# Mutating a minibinder against a GYD domain-containing protein

The target was a GYD domain-containing protein from Hyphomicrobiales.

Target sequence: MSKYLITGTTTPEFASAMLSKPQNRFDVAKPFFDQVGVEIIEIFYTSGSAPNMFMICSGDSDAKVEALTNITYATGTYRDLSWSRIYSAQEYKEMFEYGHKIMDGYVSALAASEG

Starting binder sequence: QRRFSAEELEEMREIYAAAVKAALDRLAKLKKELDDDDGDDDRARRPLTRIKRRRLRDAISRFTDFMDALREELAQ

This is the structural model for those sequences.
Amino acid sequence: MSKYLITGTTTPEFASAMLSKPQNRFDVAKPFFDQVGVEIIEIFYTSGSAPNMFMICSGDSDAKVEALTNITYATGTYRDLSWSRIYSAQEYKEMFEYGHKIMDGYVSALAASEG
Amino acid sequence: QRRFSAEELEEMREIYAAAVKAALDRLAKLKKELDDDDGDDDRARRPLTRIKRRRLRDAISRFTDFMDALREELAQ
Repeated sequence: MSKYLITGTTTPEFASAMLSKPQNRFDVAKPFFDQVGVEIIEIFYTSGSAPNMFMICSGDSDAKVEALTNITYATGTYRDLSWSRIYSAQEYKEMFEYGHKIMDGYVSALAASEG
Repeated sequence: QRRFSAEELEEMREIYAAAVKAALDRLAKLKKELDDDDGDDDRARRPLTRIKRRRLRDAISRFTDFMDALREELAQ
């Protein structure tokens, strides 16, 4: 299972809908995300900044997260919406340990140009 | 931006189909709610009916655009 951060900026239409019928977006979105196999861990909103929505979720497929992001964006409730894989501090360290192990085999663009 | 394999694209198509079905079910429920609200006192329900009708039109429009975009993407 991988963790994902979905980031977006809500539209005035989102605000209008929420004022008209206030709802917990976690609770409302959870059934469909669960059906797809993506667990919503948390949704955060900020005041007065953009992007202002941040969702953390867990899944086993980038394609599933892409599809859910596209579906959400198509509703017109976000001015922008994108996702990234996210990693714990320990996972991030492990990526650099691998890089450390193999880095001597790579010839950088700078090193290649000096030749 | 992102590129997906044919197997991943088929998985996405299945998810889009599920989303379409959910949208159709929701539209049917909204239509029923609208019909029920018109029953007894349409003056008292005018602002709510207008909001519900706008939501229905918006959902239909976005559903149509979504299906058209999906068909174009998957036709390649």

All structures and effects on binding described here came from computational prediction, and none from experiment.

## 1. Positions 13 and 18

The first variant changed R to I at position 13 and A to L at position 18, both in the binder's first helix. R13 had no steady contact with the target, while A18 rested against the target's F32.

The takeaway for this pair was that predicted binding improved greatly. The variant became the parent sequence, the best design so far and the basis for further mutations.

L18 reached the target's Q35 as well as F32, while I13 stayed out of contact. In the binder's second helix, F63 took over from F66 in touching the target's I71. Leucine plausibly covered more of the aromatic ring of F32 than alanine could, although the two mutations were not separated.

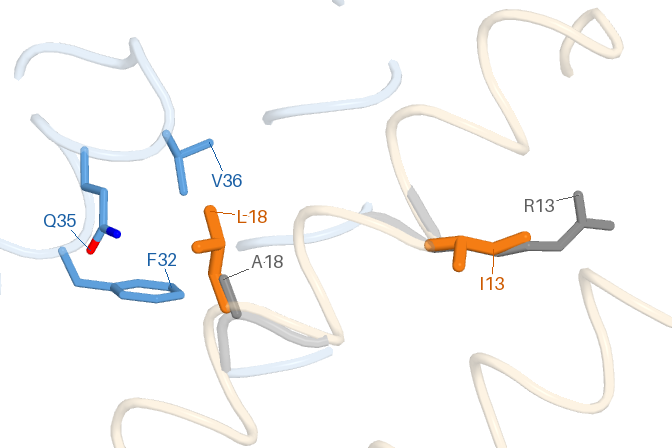
A to L at position 18 and R to I at position 13 near target F32, Q35 and V36, with old side chains gray, new ones orange and target residues blue. Each close-up shows one of several predicted models, with close polar atoms joined by dashes; a bond that most other predictions lack is treated as absent in the text.

## 2. Positions 11 and 18

This variant changed E to P at position 11 and L to S at position 18. E11 had formed a hydrogen bond to the target's S61 and a salt bridge with K64, and L18 had covered the target's F32 and Q35.

What these mutations did to predicted binding was weaken it severely.

The binder could not be placed reliably on the target. Proline tends to disrupt a helix and serine offers little nonpolar surface, so either could have been responsible.

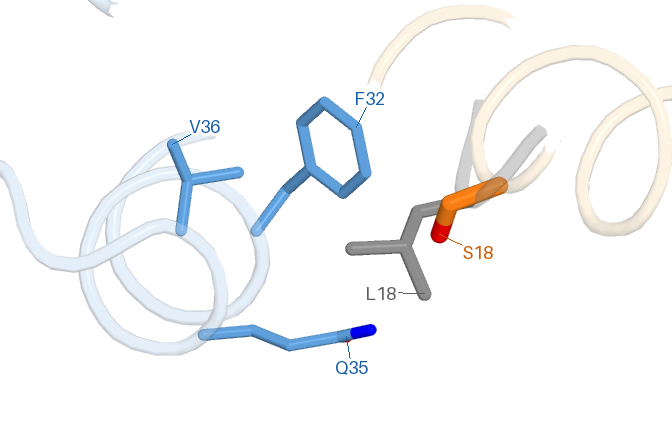
L to S at position 18, with target F32, Q35 and V36.

## 3. Positions 16 and 18

The next mutations were Y to S at position 16 and L to N at position 18. Y16 had lain against the target's A67, N70 and I71, with a hydrogen bond to N70, while L18 had met F32 and Q35.

Under these mutations, computed affinity for the target went down sharply.

No dependable complex emerged. Two large side chains had given way to small polar ones, probably leaving both target patches poorly covered.

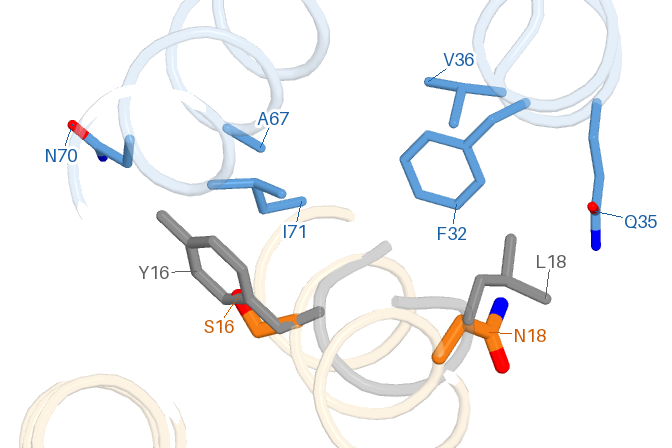
Y to S at position 16 and L to N at position 18, with target F32, Q35, V36, A67, N70 and I71.

## 4. Positions 12 and 63

This variant changed M to L at position 12 and F to N at position 63, one in each helix. M12 had touched the target's A63, E66 and A67, and F63 had touched its I71 and A74.

The call for this pair was that predicted binding was far down.

The binder's position became uncertain. Asparagine seemed a poor partner for two nonpolar target residues, and branched leucine may not have fitted where flexible methionine did.

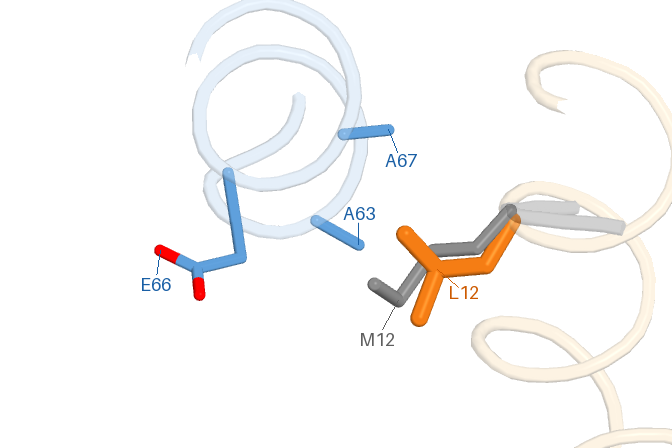
M to L at position 12, with target A63, E66 and A67.

## 5. Positions 16 and 22

Here the mutations were Y to R at position 16 and A to M at position 22. Y16 had spanned the target's A67, N70 and I71, whereas A22 had made no lasting contact.

With these mutations, the binder was expected to bind much less tightly.

Its placement was unreliable. Like serine before it, arginine lacked the flat ring that had covered the target's A67 and I71, suggesting that the ring mattered. The added bulk at position 22 could also have interfered.

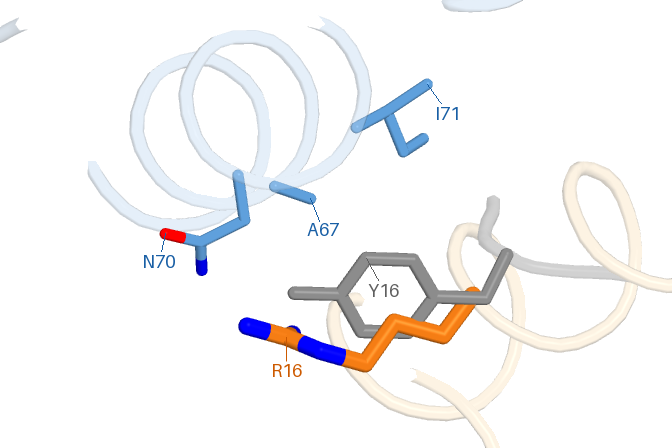
Y to R at position 16, with target A67, N70 and I71.

## 6. Positions 3 and 12

This variant changed R to L at position 3, in the binder's opening loop, and M to A at position 12. R3 had not engaged the target, while M12 had lain across its A63, E66 and A67.

The takeaway was that modelled binding deteriorated greatly.

No trustworthy binding arrangement was found. Alanine was probably too short to fill the space beside the target's two alanines, though the loop mutation could not be cleared of a role.

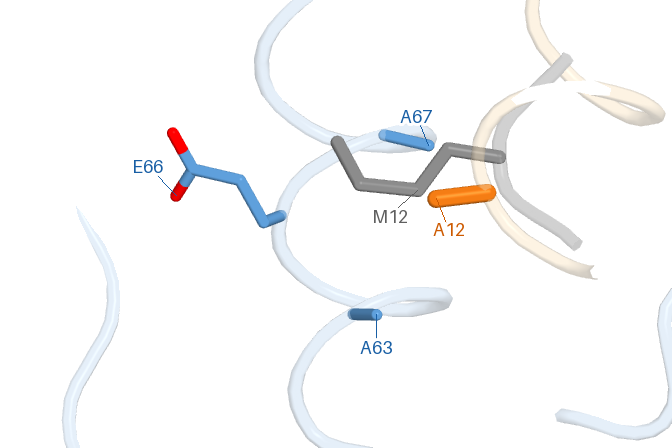
M to A at position 12, with target A63, E66 and A67.

## 7. Positions 11 and 18

The mutations were E to H at position 11 and L to M at position 18. E11 had bonded to the target's S61 and K64, and L18 had leaned on its F32 and Q35.

What this pair did to predicted binding was weaken it.

M18 kept both of leucine's partners, but H11 made no steady contact. Losing touch with the target at position 11 was the most visible explanation, although methionine may also have fitted less snugly.

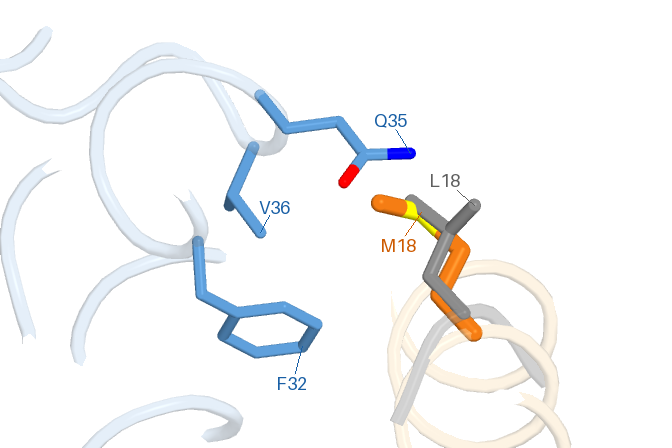
L to M at position 18, with target F32, Q35 and V36.

## 8. Positions 8 and 18

This variant changed E to R at position 8 and L to V at position 18. E8 had touched the target's A63, and L18 its F32 and Q35.

Under these mutations, predicted affinity fell steeply.

The binder had no well-defined position. Valine has a shorter reach than leucine and favors helices less, while arginine reversed a charge in the neighborhood of the target's K64. Either could have hurt.

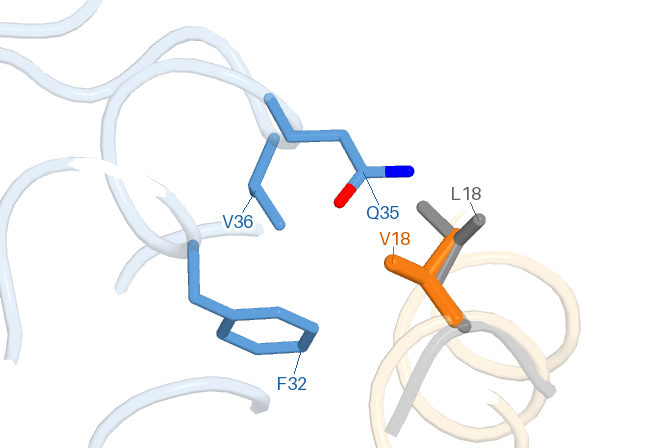
L to V at position 18, laid onto the parent's pose, with target F32, Q35 and V36.

## 9. Positions 3 and 26

Next came R to T at position 3 and R to W at position 26, the latter in the first helix. Neither arginine had steadily touched the target.

The call here was that predicted binding was roughly flat, and the parent sequence was kept.

Neither new residue engaged the target, which probably explained the tolerance. The binder's R2 picked up a contact with the target's W83, with no evident benefit.

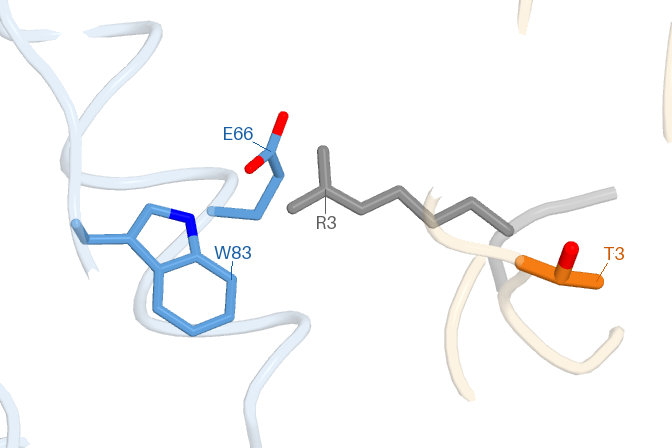
R to T at position 3, with target E66 and W83.

## 10. Positions 4 and 18

This variant changed F to L at position 4 and L to N at position 18. From the opening loop, F4 had rested on the target's D62, A63 and E66, while L18 had covered F32 and Q35.

With this pair, the binder was expected to bind far less tightly.

The complex could not be modelled with confidence. Asparagine again put a polar group beside the target's F32, so the cost of losing the ring at position 4 remained unknown.

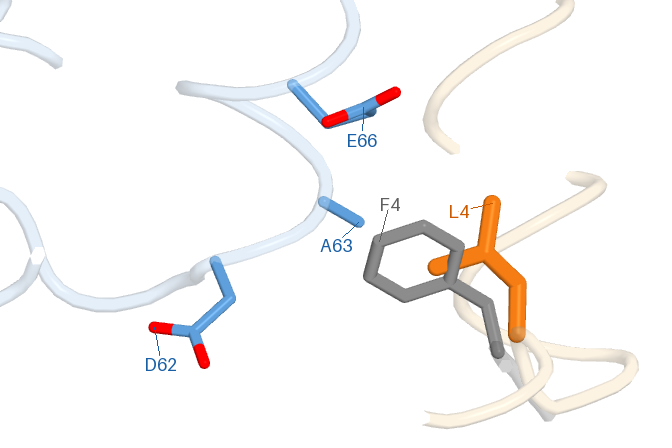
F to L at position 4, laid onto the parent's pose, with target D62, A63 and E66.

## 11. Positions 8 and 51

The mutations were E to D at position 8 and I to L at position 51. E8 had met the target's A63, while I51, in the second helix, had no stable target contact.

The takeaway was that predicted binding improved, and both mutations entered the parent sequence.

D8 still touched the target's A63 and L51 stayed clear, so the contacts did not explain the gain. Leucine's greater preference for helices was one possible contribution.

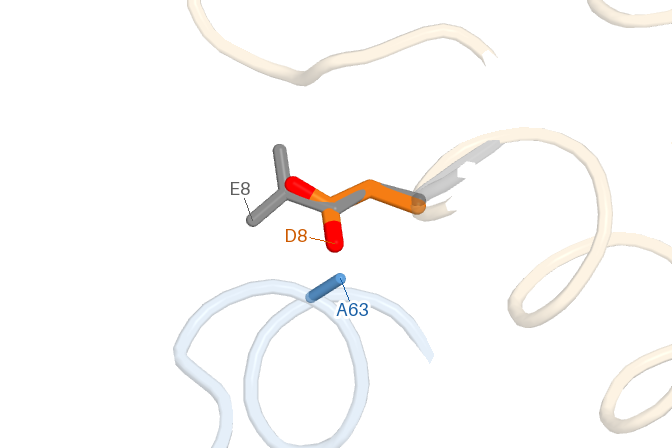
E to D at position 8, with target A63.

## 12. Positions 48 and 66

This variant changed L to Y at position 48 and F to Y at position 66, both in the second helix. L48 had been out of contact, and F66 by now lay against the target's N70 and A74.

What the two tyrosines did to predicted binding was leave it about as it was, so neither was carried forward.

Y66 kept the same partners and Y48 found none. The ring at position 66 apparently served equally well with an added hydroxyl.

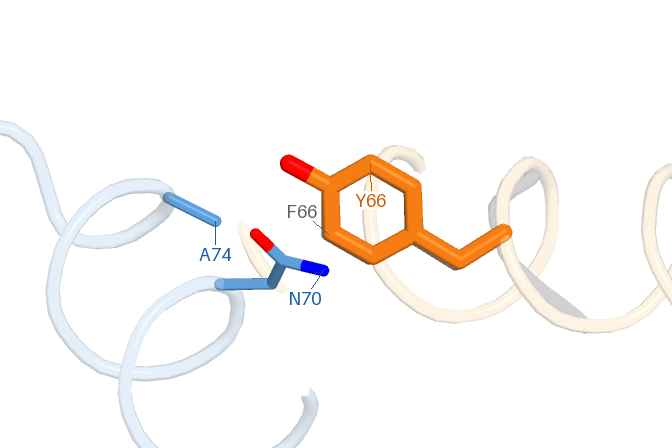
F to Y at position 66, with target N70 and A74.

## 13. Positions 19 and 55

Here the mutations were A to V at position 19, in the first helix, and R to H at position 55, in the second. A19 had touched the target's I71, and R55 had no regular partner.

Under these mutations, computed affinity went down.

V19 reached the target's F32 as well as I71, and H55 made no steady contact. However, the binder's M12 lost the target's A67, and its F66 lost N70 and A74. Valine may have wedged the surfaces apart, sacrificing contacts elsewhere.

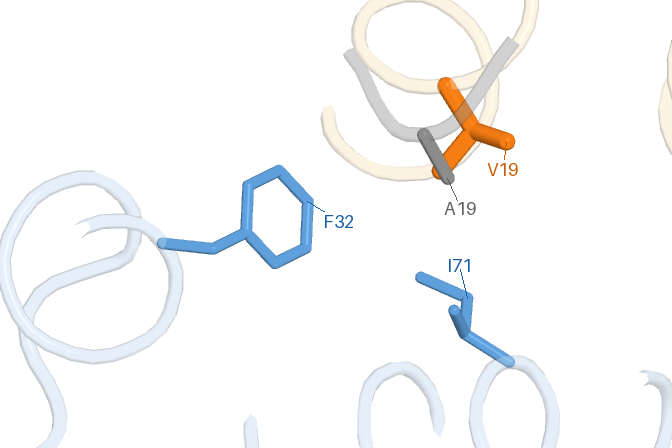
A to V at position 19, with target F32 and I71.

## 14. Positions 62 and 66

This variant changed R to I at position 62 and F to I at position 66. R62 had pressed against the target's A74 and hydrogen-bonded to its backbone, while F66 had covered N70 and A74.

The call for the two isoleucines was that predicted binding was down by a wide margin.

No convincing pose remained. Isoleucine's side chain could supply neither the hydrogen bond nor the ring, which probably loosened the second helix from the target.

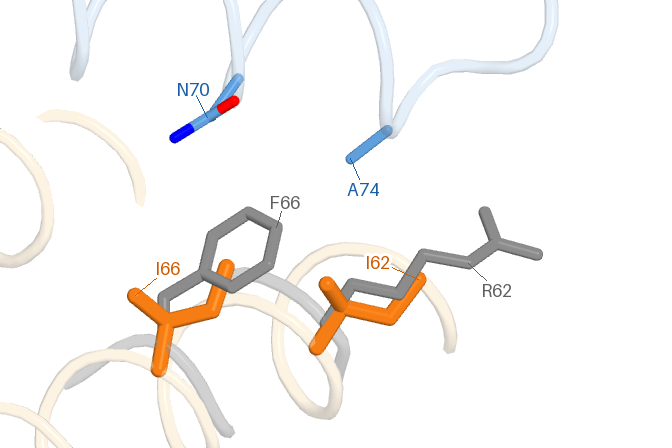
R to I at position 62 and F to I at position 66, with target N70 and A74.

## 15. Positions 15 and 48

The mutations were I to L at position 15 and L to M at position 48. I15, in the first helix, had nestled among the target's V36, K64 and A67, while L48 had no steady contact.

With these mutations, the binder was expected to bind much more weakly.

It could no longer be docked reliably. Since position 48 had tolerated tyrosine, position 15 was the likelier cause. Leucine matches isoleucine in size but branches farther out, suggesting that this site was sensitive to shape.

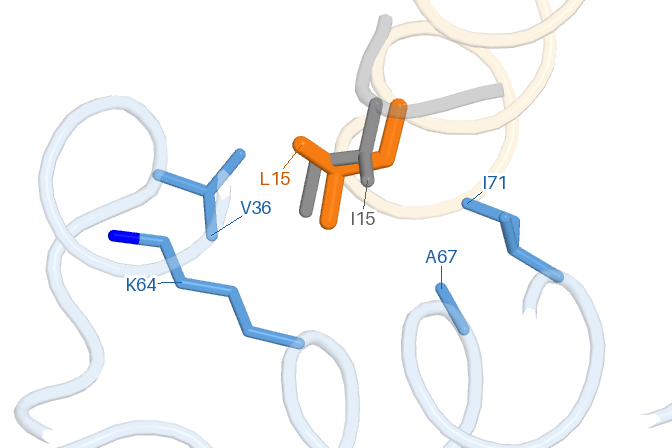
I to L at position 15, with target V36, K64, A67 and I71.

## 16. Positions 4 and 12

This variant changed F to K at position 4 and M to W at position 12. Both old residues had touched the target's A63 and E66, with F4 also reaching D62 and M12 reaching A67.

The takeaway was that predicted binding deteriorated severely.

The binding geometry was left unresolved. Tryptophan may have been too bulky for methionine's place, and lysine gave up a ring's packing surface, even though acidic target residues lay nearby.

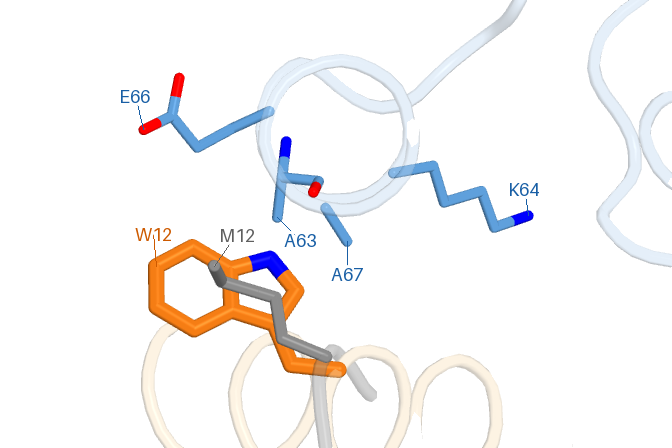
M to W at position 12, with target A63, K64, E66 and A67.

## 17. Positions 11 and 63

The mutations were E to L at position 11 and F to L at position 63. E11 had held a hydrogen bond to the target's S61 and a salt bridge with K64, while F63 had rested on I71 and A74.

What the two leucines did to predicted binding was strengthen it, and both joined the parent sequence.

L11 gave up the polar bonds but still lay against the target's K64, presumably along its hydrocarbon stem. L63 kept both partners. The binder's A19 regained the target's F32, while its F66 lost A74. The salt bridge was evidently dispensable here, though neither leucine could be credited alone.

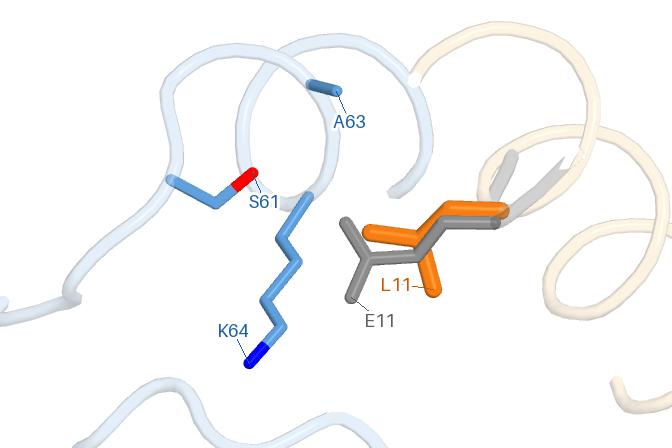
E to L at position 11, with target S61, A63 and K64.

## What the target favored

Variant 17 was the best design overall, with a confidently modelled interface and far better predicted binding than the start. It carried D8, L11, I13, L18, L51 and L63.

Final binder sequence: QRRFSAEDLELMIEIYALAVKAALDRLAKLKKELDDDDGDDDRARRPLTRLKRRRLRDAISRLTDFMDALREELAQ

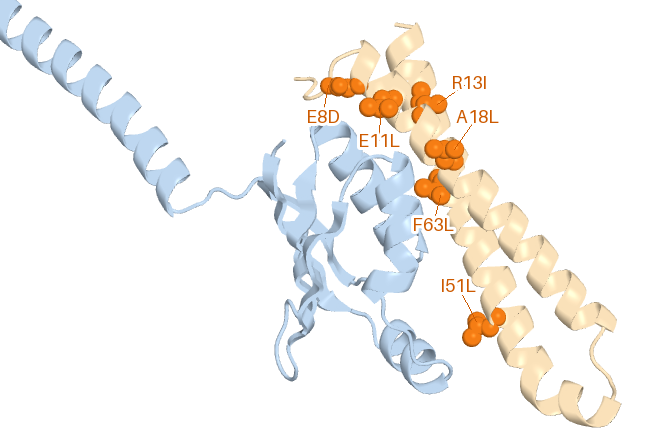
The final complex, with the target pale blue, the binder pale orange and side chains that differ from the start as orange spheres.

The predictions favored close, largely nonpolar packing along the target helix from D62 to A74 and against nearby F32 and V36. In the binder's first helix, that meant flexible M12 over the target's A63, E66 and A67, branched I15 among V36, K64 and A67, and aromatic Y16 over I71 with a hydrogen bond to N70. The target's F32 was best met by leucine at binder position 18 and a small alanine at 19. Toward the binder's N-terminus, F4 covered the target's D62, A63 and E66, acidic D8 touched A63, and L11 lay on K64.

In the second helix, the predictions favored a nonpolar residue at position 63 against the target's I71 and A74, arginine at 62 to bond with the backbone of A74, and an aromatic ring at 66 beside N70.

They disfavored small polar residues at binder positions 16, 18 and 63, proline at 11, extra bulk at 19, and even conservative replacements at 12 and 15. Because every variant paired two mutations, these preferences remained inferences.